User: The target is a DUF1507 domain-containing protein from Lactobacillales: MNDSKTVGVLKKNADNIYQLILRQKEHLCLAQCPAFEEVIDTQLFGLSKQLDFAVQIGKIDEDKSHEILNHLEKALNEVYQESHEIIKKEKLNETTKTTD

The starting binder is an antibody Fv: VH: QVQLPESGPRLVKPSETLSLTCSVSGESIFYIKRLWTWIRQHPGKGLEWIGNISFSGSANYSPSLKTRLTISIDTSKNQFYLRLNSATAADTAVYYCARAYIIGPLPGENFFYIDVWGQGTTVTVSS VL: DIVMTQSPLSLPVTPGEPASISCRSSQSLLFDDGYTLLDWYLQKPGQSPQLLIYLVSNRASGVPDRFSGSGSGTYFTLKISRVEAEDVGVYYCMQSLQSPATFGQGTKVEIK

Folding the sequences together gives this model.
Amino acid sequence: MNDSKTVGVLKKNADNIYQLILRQKEHLCLAQCPAFEEVIDTQLFGLSKQLDFAVQIGKIDEDKSHEILNHLEKALNEVYQESHEIIKKEKLNETTKTTD
Amino acid sequence: QVQLPESGPRLVKPSETLSLTCSVSGESIFYIKRLWTWIRQHPGKGLEWIGNISFSGSANYSPSLKTRLTISIDTSKNQFYLRLNSATAADTAVYYCARAYIIGPLPGENFFYIDVWGQGTTVTVSS
Amino acid sequence: DIVMTQSPLSLPVTPGEPASISCRSSQSLLFDDGYTLLDWYLQKPGQSPQLLIYLVSNRASGVPDRFSGSGSGTYFTLKISRVEAEDVGVYYCMQSLQSPATFGQGTKVEIK
Repeated sequence: MNDSKTVGVLKKNADNIYQLILRQKEHLCLAQCPAFEEVIDTQLFGLSKQLDFAVQIGKIDEDKSHEILNHLEKALNEVYQESHEIIKKEKLNETTKTTD
Repeated sequence: QVQLPESGPRLVKPSETLSLTCSVSGESIFYIKRLWTWIRQHPGKGLEWIGNISFSGSANYSPSLKTRLTISIDTSKNQFYLRLNSATAADTAVYYCARAYIIGPLPGENFFYIDVWGQGTTVTVSS
Repeated sequence: DIVMTQSPLSLPVTPGEPASISCRSSQSLLFDDGYTLLDWYLQKPGQSPQLLIYLVSNRASGVPDRFSGSGSGTYFTLKISRVEAEDVGVYYCMQSLQSPATFGQGTKVEIK
């Protein structure tokens, strides 16, 4: 059984991580970016511990925990894909000049 | 100092399931740009990528093993697993777990490099 | 599958001299005008492999500057400017552009 208030709080916390990455999508790198990635990894680690706790005390089941994580992973993949397309377009604009 | 010790039975009979555990120490497996990876090395031969899994449980498999292979993850134990069904002598190898760093925007179609390797465990498939 | 072909497969060396290993891929390893997905690993005798070079030319942490990587497209080179005794082992190139990731056959470097 899944407690609706617990699920709501955990989904909000997952969304906060998503929003942090979304605000930085022009700056996400395809290779290692230690400073920013460390911030995101710290936030994800915190969420994982909140999910583990909620499962251990019976407020959510493991299926709900995996659902929240899977949803977040898919959302982050979309932001990284958009970031890649932005960076790709900026590189194309730098190599081509358009004048009227 | 991330360490990735492998464990499991060293002798497997033909047609049985080869099962291995990788215990991740020194960091959590809940990191966004990581792929938890299995690689094997046949006797006197080179390296073969088997598959990987992300923190969310999304896995990718080598096409040659896909019908027999399952990779899974248990985040509460900080472990990930290899199961290879219907083992044959051709599955005799040293098995490595490894950590890969994800390059690019698409973790499910992952580009990566492997930055940490386990010590390896030898699995023999014979009668 | 992308086939990775290394040359030579066996490389006897004298300490203090340079060494060079090549790796060819069956197709370009360039990803979307950005990154070339070619890495090098070293497996010393009796040890697990270790990352040496990633993305063609970047040395992994703790790797001496006598190691360098170069190349583009389908042809890549690992160079050791002055070979030391600790550099013996098998060197592998790897691509991760397409699943499955694939390794070269390995180049065994050993002291003459």

Where do they meet?

Reply: The site is mostly helical. The target offers hydrophobic I40, L44, F45, L69 and L76, acidic E37, D41 and E73, and a further stretch that includes N77, H84 and K88. The heavy chain (HC) reaches it with all three CDR loops, while the light chain (LC) uses its first CDR near target A31, H84 and K88. Numbering runs sequentially along each chain and follows no antibody scheme.

All structures and binding effects discussed here are computed predictions, not measurements. Each round is compared with the template, meaning the best design so far.

User: Round 1 is HC K33->M. What happens?

Reply: HC K33, in CDR-H1, lies against target E37 and forms a salt bridge with it. The replacement brings a large predicted loss, and the template stays as it is. The variant cannot be placed reliably on the target, so its contacts are unknown. Methionine keeps much of lysine's length but has no charge, and the missing ion pair is a plausible cause.

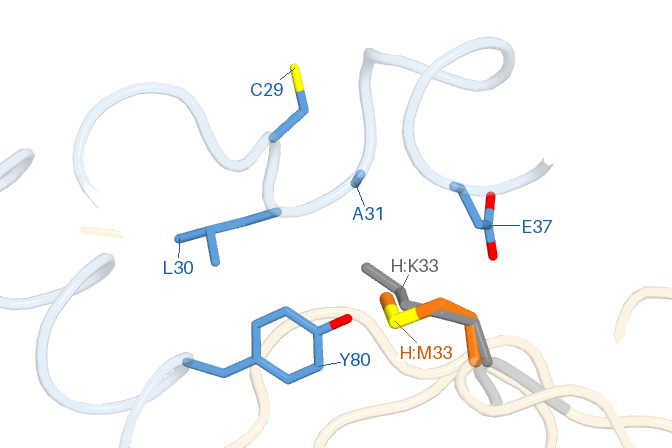
HC K33->M near target E37 and Y80, with the old side chain in gray, the new one in orange and target residues in blue. Dashes in these pictures mark polar contacts in a single prediction; the text counts only contacts that most of the models share.

User: What about round 2, HC K33->M/G104->L?

Reply: Besides the bridge from HC K33 to target E37, this involves HC G104 in CDR-H3, which makes a backbone-to-backbone hydrogen bond with target L30. The pair is favored by the calculation and becomes the template.

HC M33 now rests against target Y80, and HC L104 against target H84. HC P105 leaves target H84, meets N77 and hydrogen-bonds through its backbone to Q81, while HC I32 picks up target L44. Since the methionine alone fares badly, the leucine makes the difference in this background, probably by giving the loop a nonpolar contact that glycine cannot offer. Its effect with the lysine still present is untested.

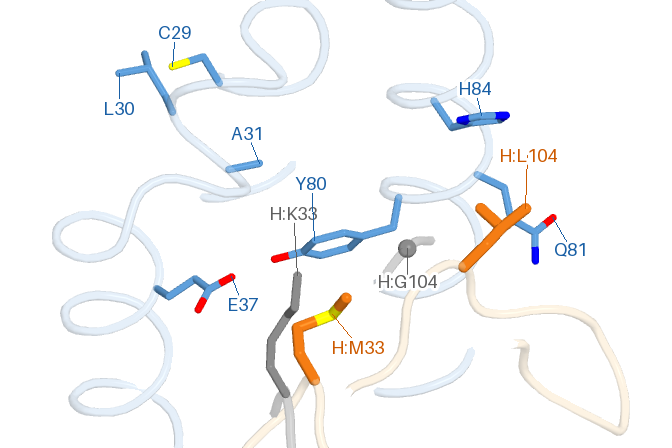
HC K33->M/G104->L with target residues including L30, E37, Y80, Q81 and H84.

User: Round 3 moves to CDR-H2 with HC F55->Y/S56->V. How does it fare?

Reply: HC F55 contacts target L69 and E73. HC S56 nestles against target L69, N70 and E73 and hydrogen-bonds to E73. The modelled interface deteriorates sharply, so neither replacement is kept.

No dependable binding geometry emerges. Valine removes a hydrogen-bonding hydroxyl, and tyrosine adds one to a ring beside a hydrophobic patch. Either could be costly, and this round cannot separate them.

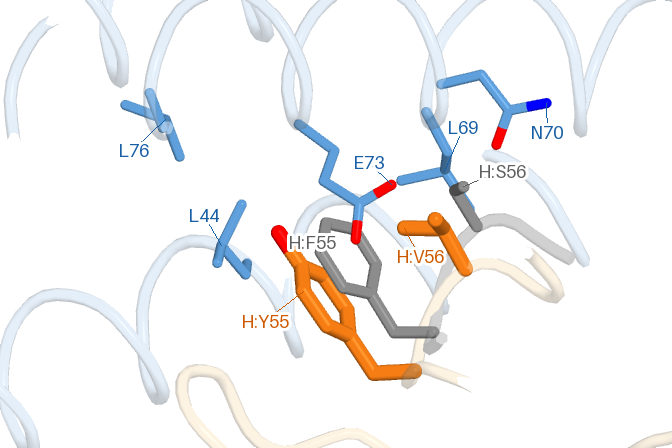
HC F55->Y/S56->V beside target L44, L69, N70, E73 and L76.

User: And HC S56->D by itself, in round 4?

Reply: The serine is again the one hydrogen-bonded to target E73, beside L69 and N70. Aspartate is expected to reduce affinity greatly and is dropped. The prediction does not settle on a convincing complex, but chemistry suggests a reason: a hydrogen-bond donor gives way to a negative charge right next to a glutamate.

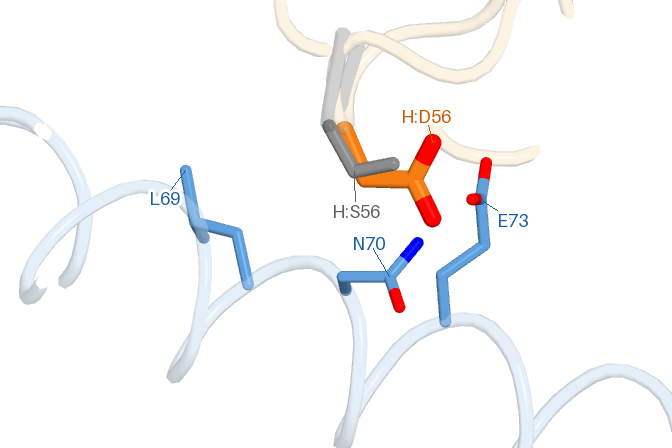
HC S56->D, overlaid on the earlier design's pose, with target L69, N70 and E73.

User: Round 5 changes both chains, with HC Y101->D/LC Y35->N. What is predicted?

Reply: HC Y101, in CDR-H3, hydrogen-bonds to target E37, and LC Y35, in CDR-L1, leans on target H84. The combination is strongly disfavored by the calculation, and the template stands.

Its placement is too uncertain for contacts to be read. An aspartate could repel target E37, and asparagine gives up the aromatic surface at target H84, but neither replacement is tested alone.

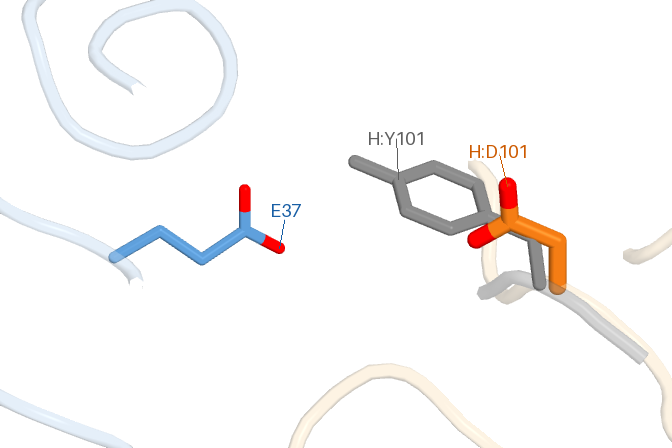
The HC Y101->D replacement with target E37.

User: What does HC S56->P do in round 6?

Reply: It takes out the same serine that touches target L69, N70 and E73. This is predicted to impair binding severely and is not carried forward.

The model finds no trustworthy arrangement. Proline has neither a hydroxyl nor a backbone NH, and it restricts the loop's shape. Valine, aspartate and proline all lack serine's hydroxyl, which points to its bond with target E73 as important, although the valine comes with a second replacement.

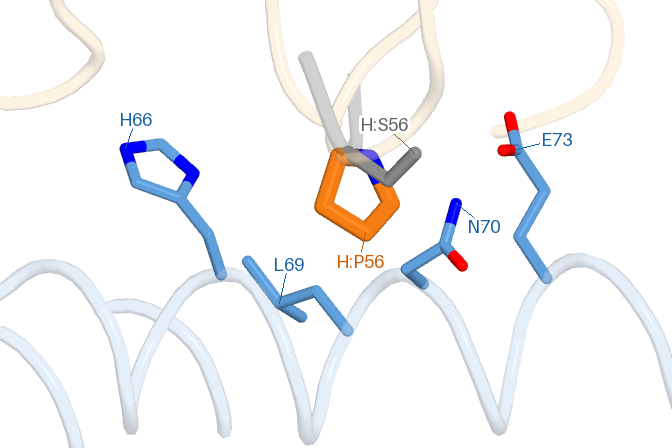
HC S56->P, superimposed on the earlier design's pose, near target H66, L69, N70 and E73.

User: Round 7 is LC Y35->F. What follows?

Reply: LC Y35 sits against target H84. Predicted binding is essentially unchanged, so the template keeps its tyrosine. Phenylalanine makes the same contact, suggesting that the hydroxyl contributes little. A salt bridge also appears between HC R34 and target E37, with no evident overall benefit.

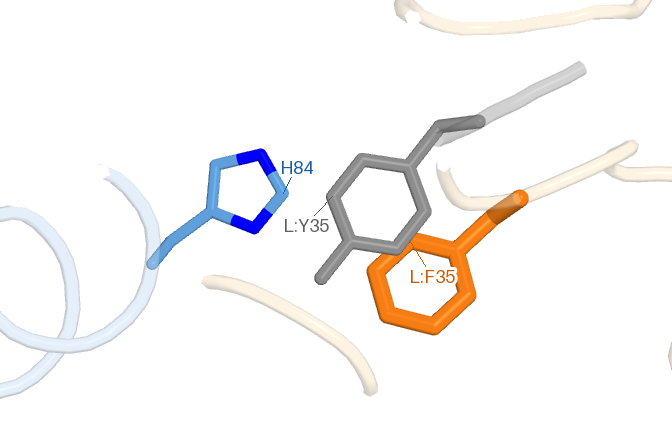
LC Y35->F next to target H84.

User: How about HC F55->K in round 8?

Reply: The ring of HC F55 lies against target L69 and E73. The result is a predicted loss, and the phenylalanine stays.

Lysine only grazes target L44, L69 and E73, and forms no salt bridge with that glutamate. HC I32 also trades its contact with target L76 for one with E37. A slender, charged chain probably covers this partly hydrophobic surface less well than a broad ring.

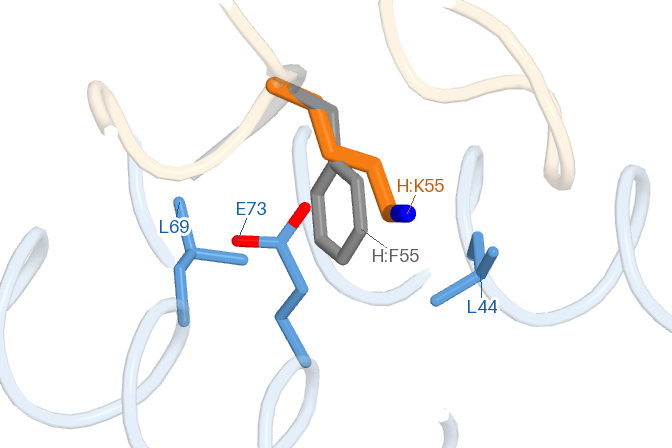
HC F55->K among target L44, L69 and E73.

User: Round 9 brings HC Y31->R. What is the effect?

Reply: HC Y31, in CDR-H1, touches target D41 and hydrogen-bonds to it. The modelled interface improves greatly, and this variant becomes the template.

Arginine keeps the contact with target D41 and makes it a salt bridge. HC R34 also pairs with target E37, while HC I32 loses target L44. The likely reason is better charge complementarity with this acidic stretch of helix. The HC R34 bridge also appears in round 7 without a gain, so the pairing with target D41 is the stronger explanation.

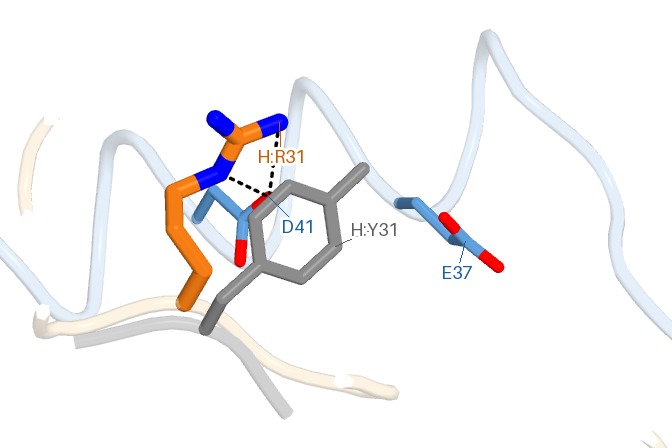
HC Y31->R with target E37 and D41.

User: What comes of HC F55->M in round 10?

Reply: In the current template, HC F55 contacts target L44 and E73. Methionine is expected to reduce affinity, and it is not adopted.

It retains target L44 but not E73. Elsewhere, HC I32 gains target Y80, and HC Y101 loses its close packing with target E37. Hydrophobicity alone seems insufficient here, perhaps because a flat, rigid ring spans the two target helices better than a flexible chain.

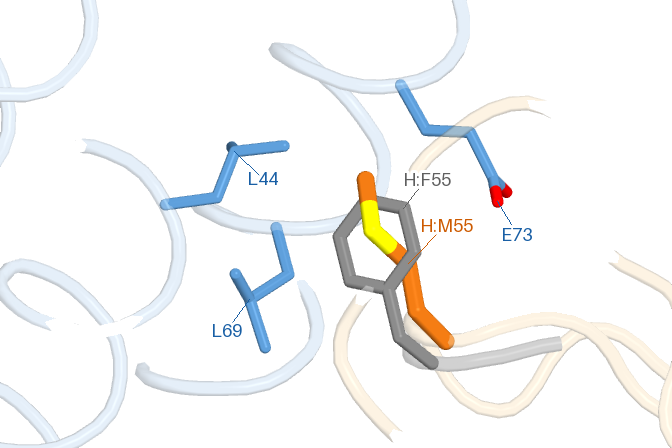
HC F55->M shown with target L44, L69 and E73.

User: Round 11 is HC S58->N. How does that compare?

Reply: HC S58, in CDR-H2, only brushes target N70 and E73. The calculation shows no real preference, and the serine remains. Asparagine has just a glancing contact with target E73, consistent with a position on the rim of the interface.

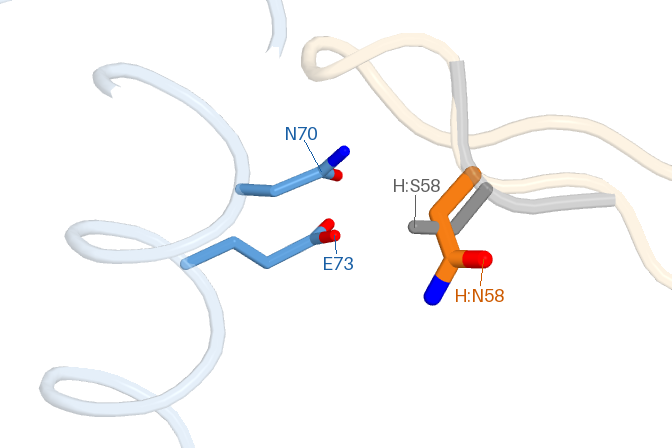
HC S58->N near target N70 and E73.

User: And HC S58->D in round 12?

Reply: The serine being replaced has the same faint contacts with target N70 and E73. There is neither a predicted gain nor a predicted loss, so the template is retained.

The aspartate comes close to the like charge of target E73, yet no penalty is apparent. Compare HC position 56, where the same replacement is heavily disfavored. At the rim, a carboxylate can presumably stay solvated, and it displaces no hydrogen bond to the target.

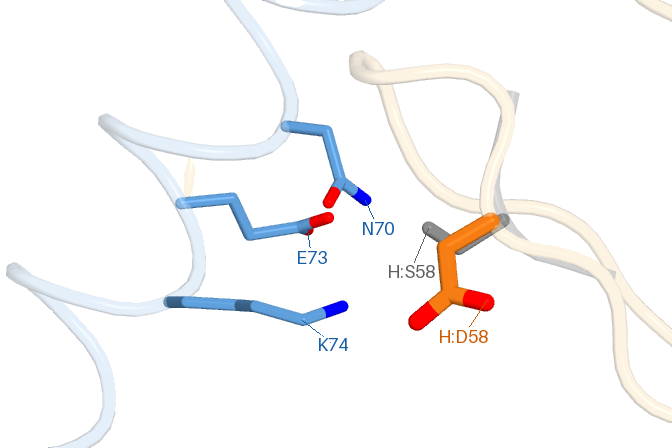
HC S58->D with target N70, E73 and K74.

User: What happens with LC Y35->G in round 13?

Reply: LC Y35 now touches target L30 as well as H84. The modelled interface holds about level, and the template does not change.

Glycine makes no consistent contact with the target, so the ring apparently adds little despite touching it. By inference, this shifts suspicion for round 5 toward HC Y101->D, without isolating it.

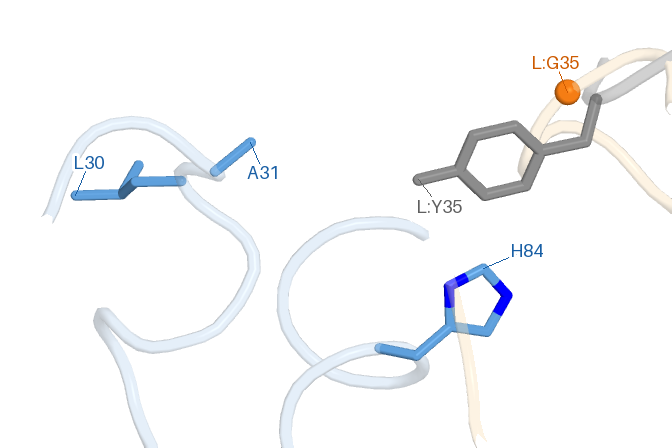
LC Y35->G near target L30, A31 and H84.

User: Round 14 combines HC F55->I/L104->I. What is the outcome?

Reply: HC F55 rests on target L44 and E73, and HC L104 on target H84. Together the replacements are predicted to impair binding substantially, and both are discarded.

HC I55 hardly reaches target L44 and E73, whereas HC I104 still contacts target H84. HC R31 gains a salt bridge to target E38, which evidently does not compensate. The weakened contacts and the other results at HC position 55 suggest that losing the ring is the main problem, though the branched isoleucine could also disturb CDR-H3.

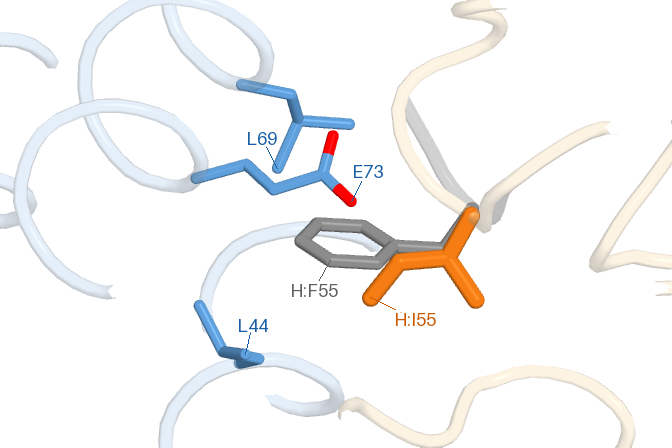
The HC F55->I replacement with target L44, L69 and E73.

User: How does HC R31->F/M33->R do in round 15?

Reply: HC R31 forms the salt bridge with target D41, and HC M33 lies against target E37 and Y80. Expected affinity stays about the same, so the template carries on unaltered.

HC F31 still touches target D41, without the ion pair. HC R33 forms a salt bridge with target E37, contacts L30 and Y80, and hydrogen-bonds to the target backbone at C29 and L30. HC R34 loses its own bridge to target E37. The gains and losses may cancel, which would mean that the loop's positive charge can work from more than one position.

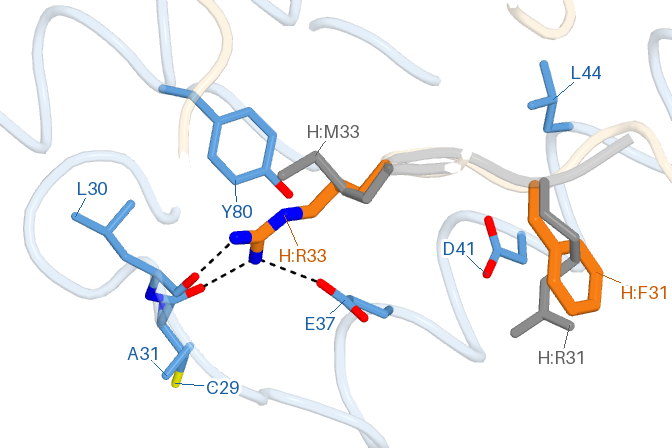
HC R31->F/M33->R with target residues including C29, L30, E37, D41 and Y80.

User: Round 16 is LC Y35->R. What does the prediction say?

Reply: The tyrosine contacts target L30 and H84. Arginine is neither favored nor disfavored by the calculation and is not taken up. It only skims target H84. With phenylalanine, glycine and arginine all tolerated, this position appears to carry little of the interface.

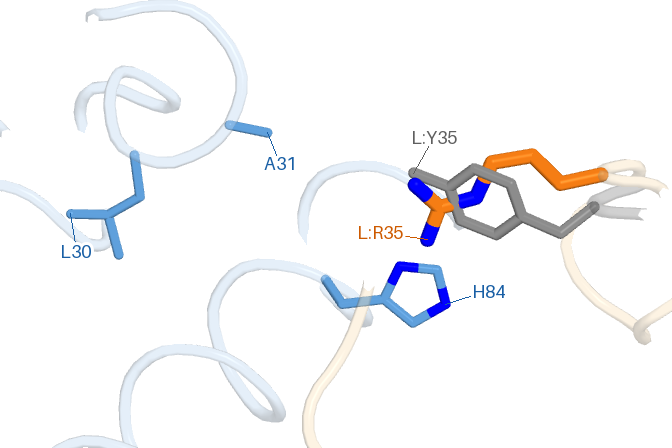
LC Y35->R beside target L30, A31 and H84.

User: What about HC F30->M in round 17?

Reply: HC F30, in CDR-H1, fits against target L44, S48 and L69. The replacement gives a predicted gain and becomes the template.

Methionine touches the same target residues, so the contacts do not explain the improvement. Its flexible chain may settle more comfortably between the helices, but that is conjecture.

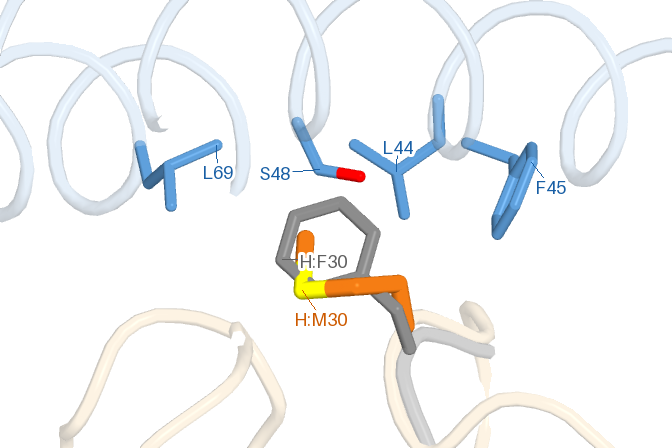
HC F30->M among target L44, F45, S48 and L69.

User: Which design is best overall?

Reply: The round 17 design, carrying HC F30->M/Y31->R/K33->M/G104->L with the LC unchanged. It shows a large predicted gain over the start, and its interface is modelled with confidence.

Its sequences are: VH: QVQLPESGPRLVKPSETLSLTCSVSGESIMRIMRLWTWIRQHPGKGLEWIGNISFSGSANYSPSLKTRLTISIDTSKNQFYLRLNSATAADTAVYYCARAYIILPLPGENFFYIDVWGQGTTVTVSS VL: DIVMTQSPLSLPVTPGEPASISCRSSQSLLFDDGYTLLDWYLQKPGQSPQLLIYLVSNRASGVPDRFSGSGSGTYFTLKISRVEAEDVGVYYCMQSLQSPATFGQGTKVEIK

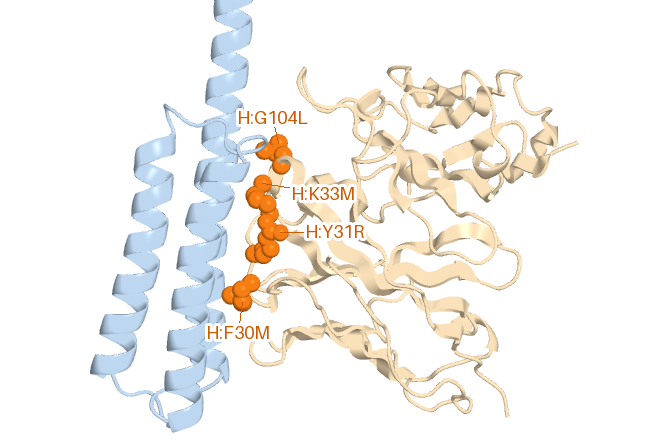
The whole final complex, with the target in pale blue, the binder in pale orange and side chains that differ from the start as orange spheres.

User: So what does this target want from a binder?

Reply: The predictions favor positive charge in CDR-H1, facing the acidic helix: HC R31 pairs with target D41, and HC R34 with target E37. Around target L44 and L69 they favor nonpolar side chains of particular shapes, with methionine preferred at HC position 30 and phenylalanine at HC position 55. Next door, they favor the small hydroxyl of HC S56, bonded to target N70 and E73. HC M33 against target Y80 is favored in combination with HC L104 against target H84.

Other modelled contacts are never varied alone, including HC I32 with target I40 and D41, HC Y101 with target E37, HC P105 with target N77, Y80 and Q81, and LC D32 with target H84 and K88. HC position 58 and LC position 35 tolerate the single replacements tried but gain nothing from them.

The predictions argue against giving up the ring of HC F55, putting aspartate or proline at HC position 56, or removing the charge of HC K33 with nothing to compensate. More tentatively, they also argue against an acidic residue at HC position 101, facing target E37.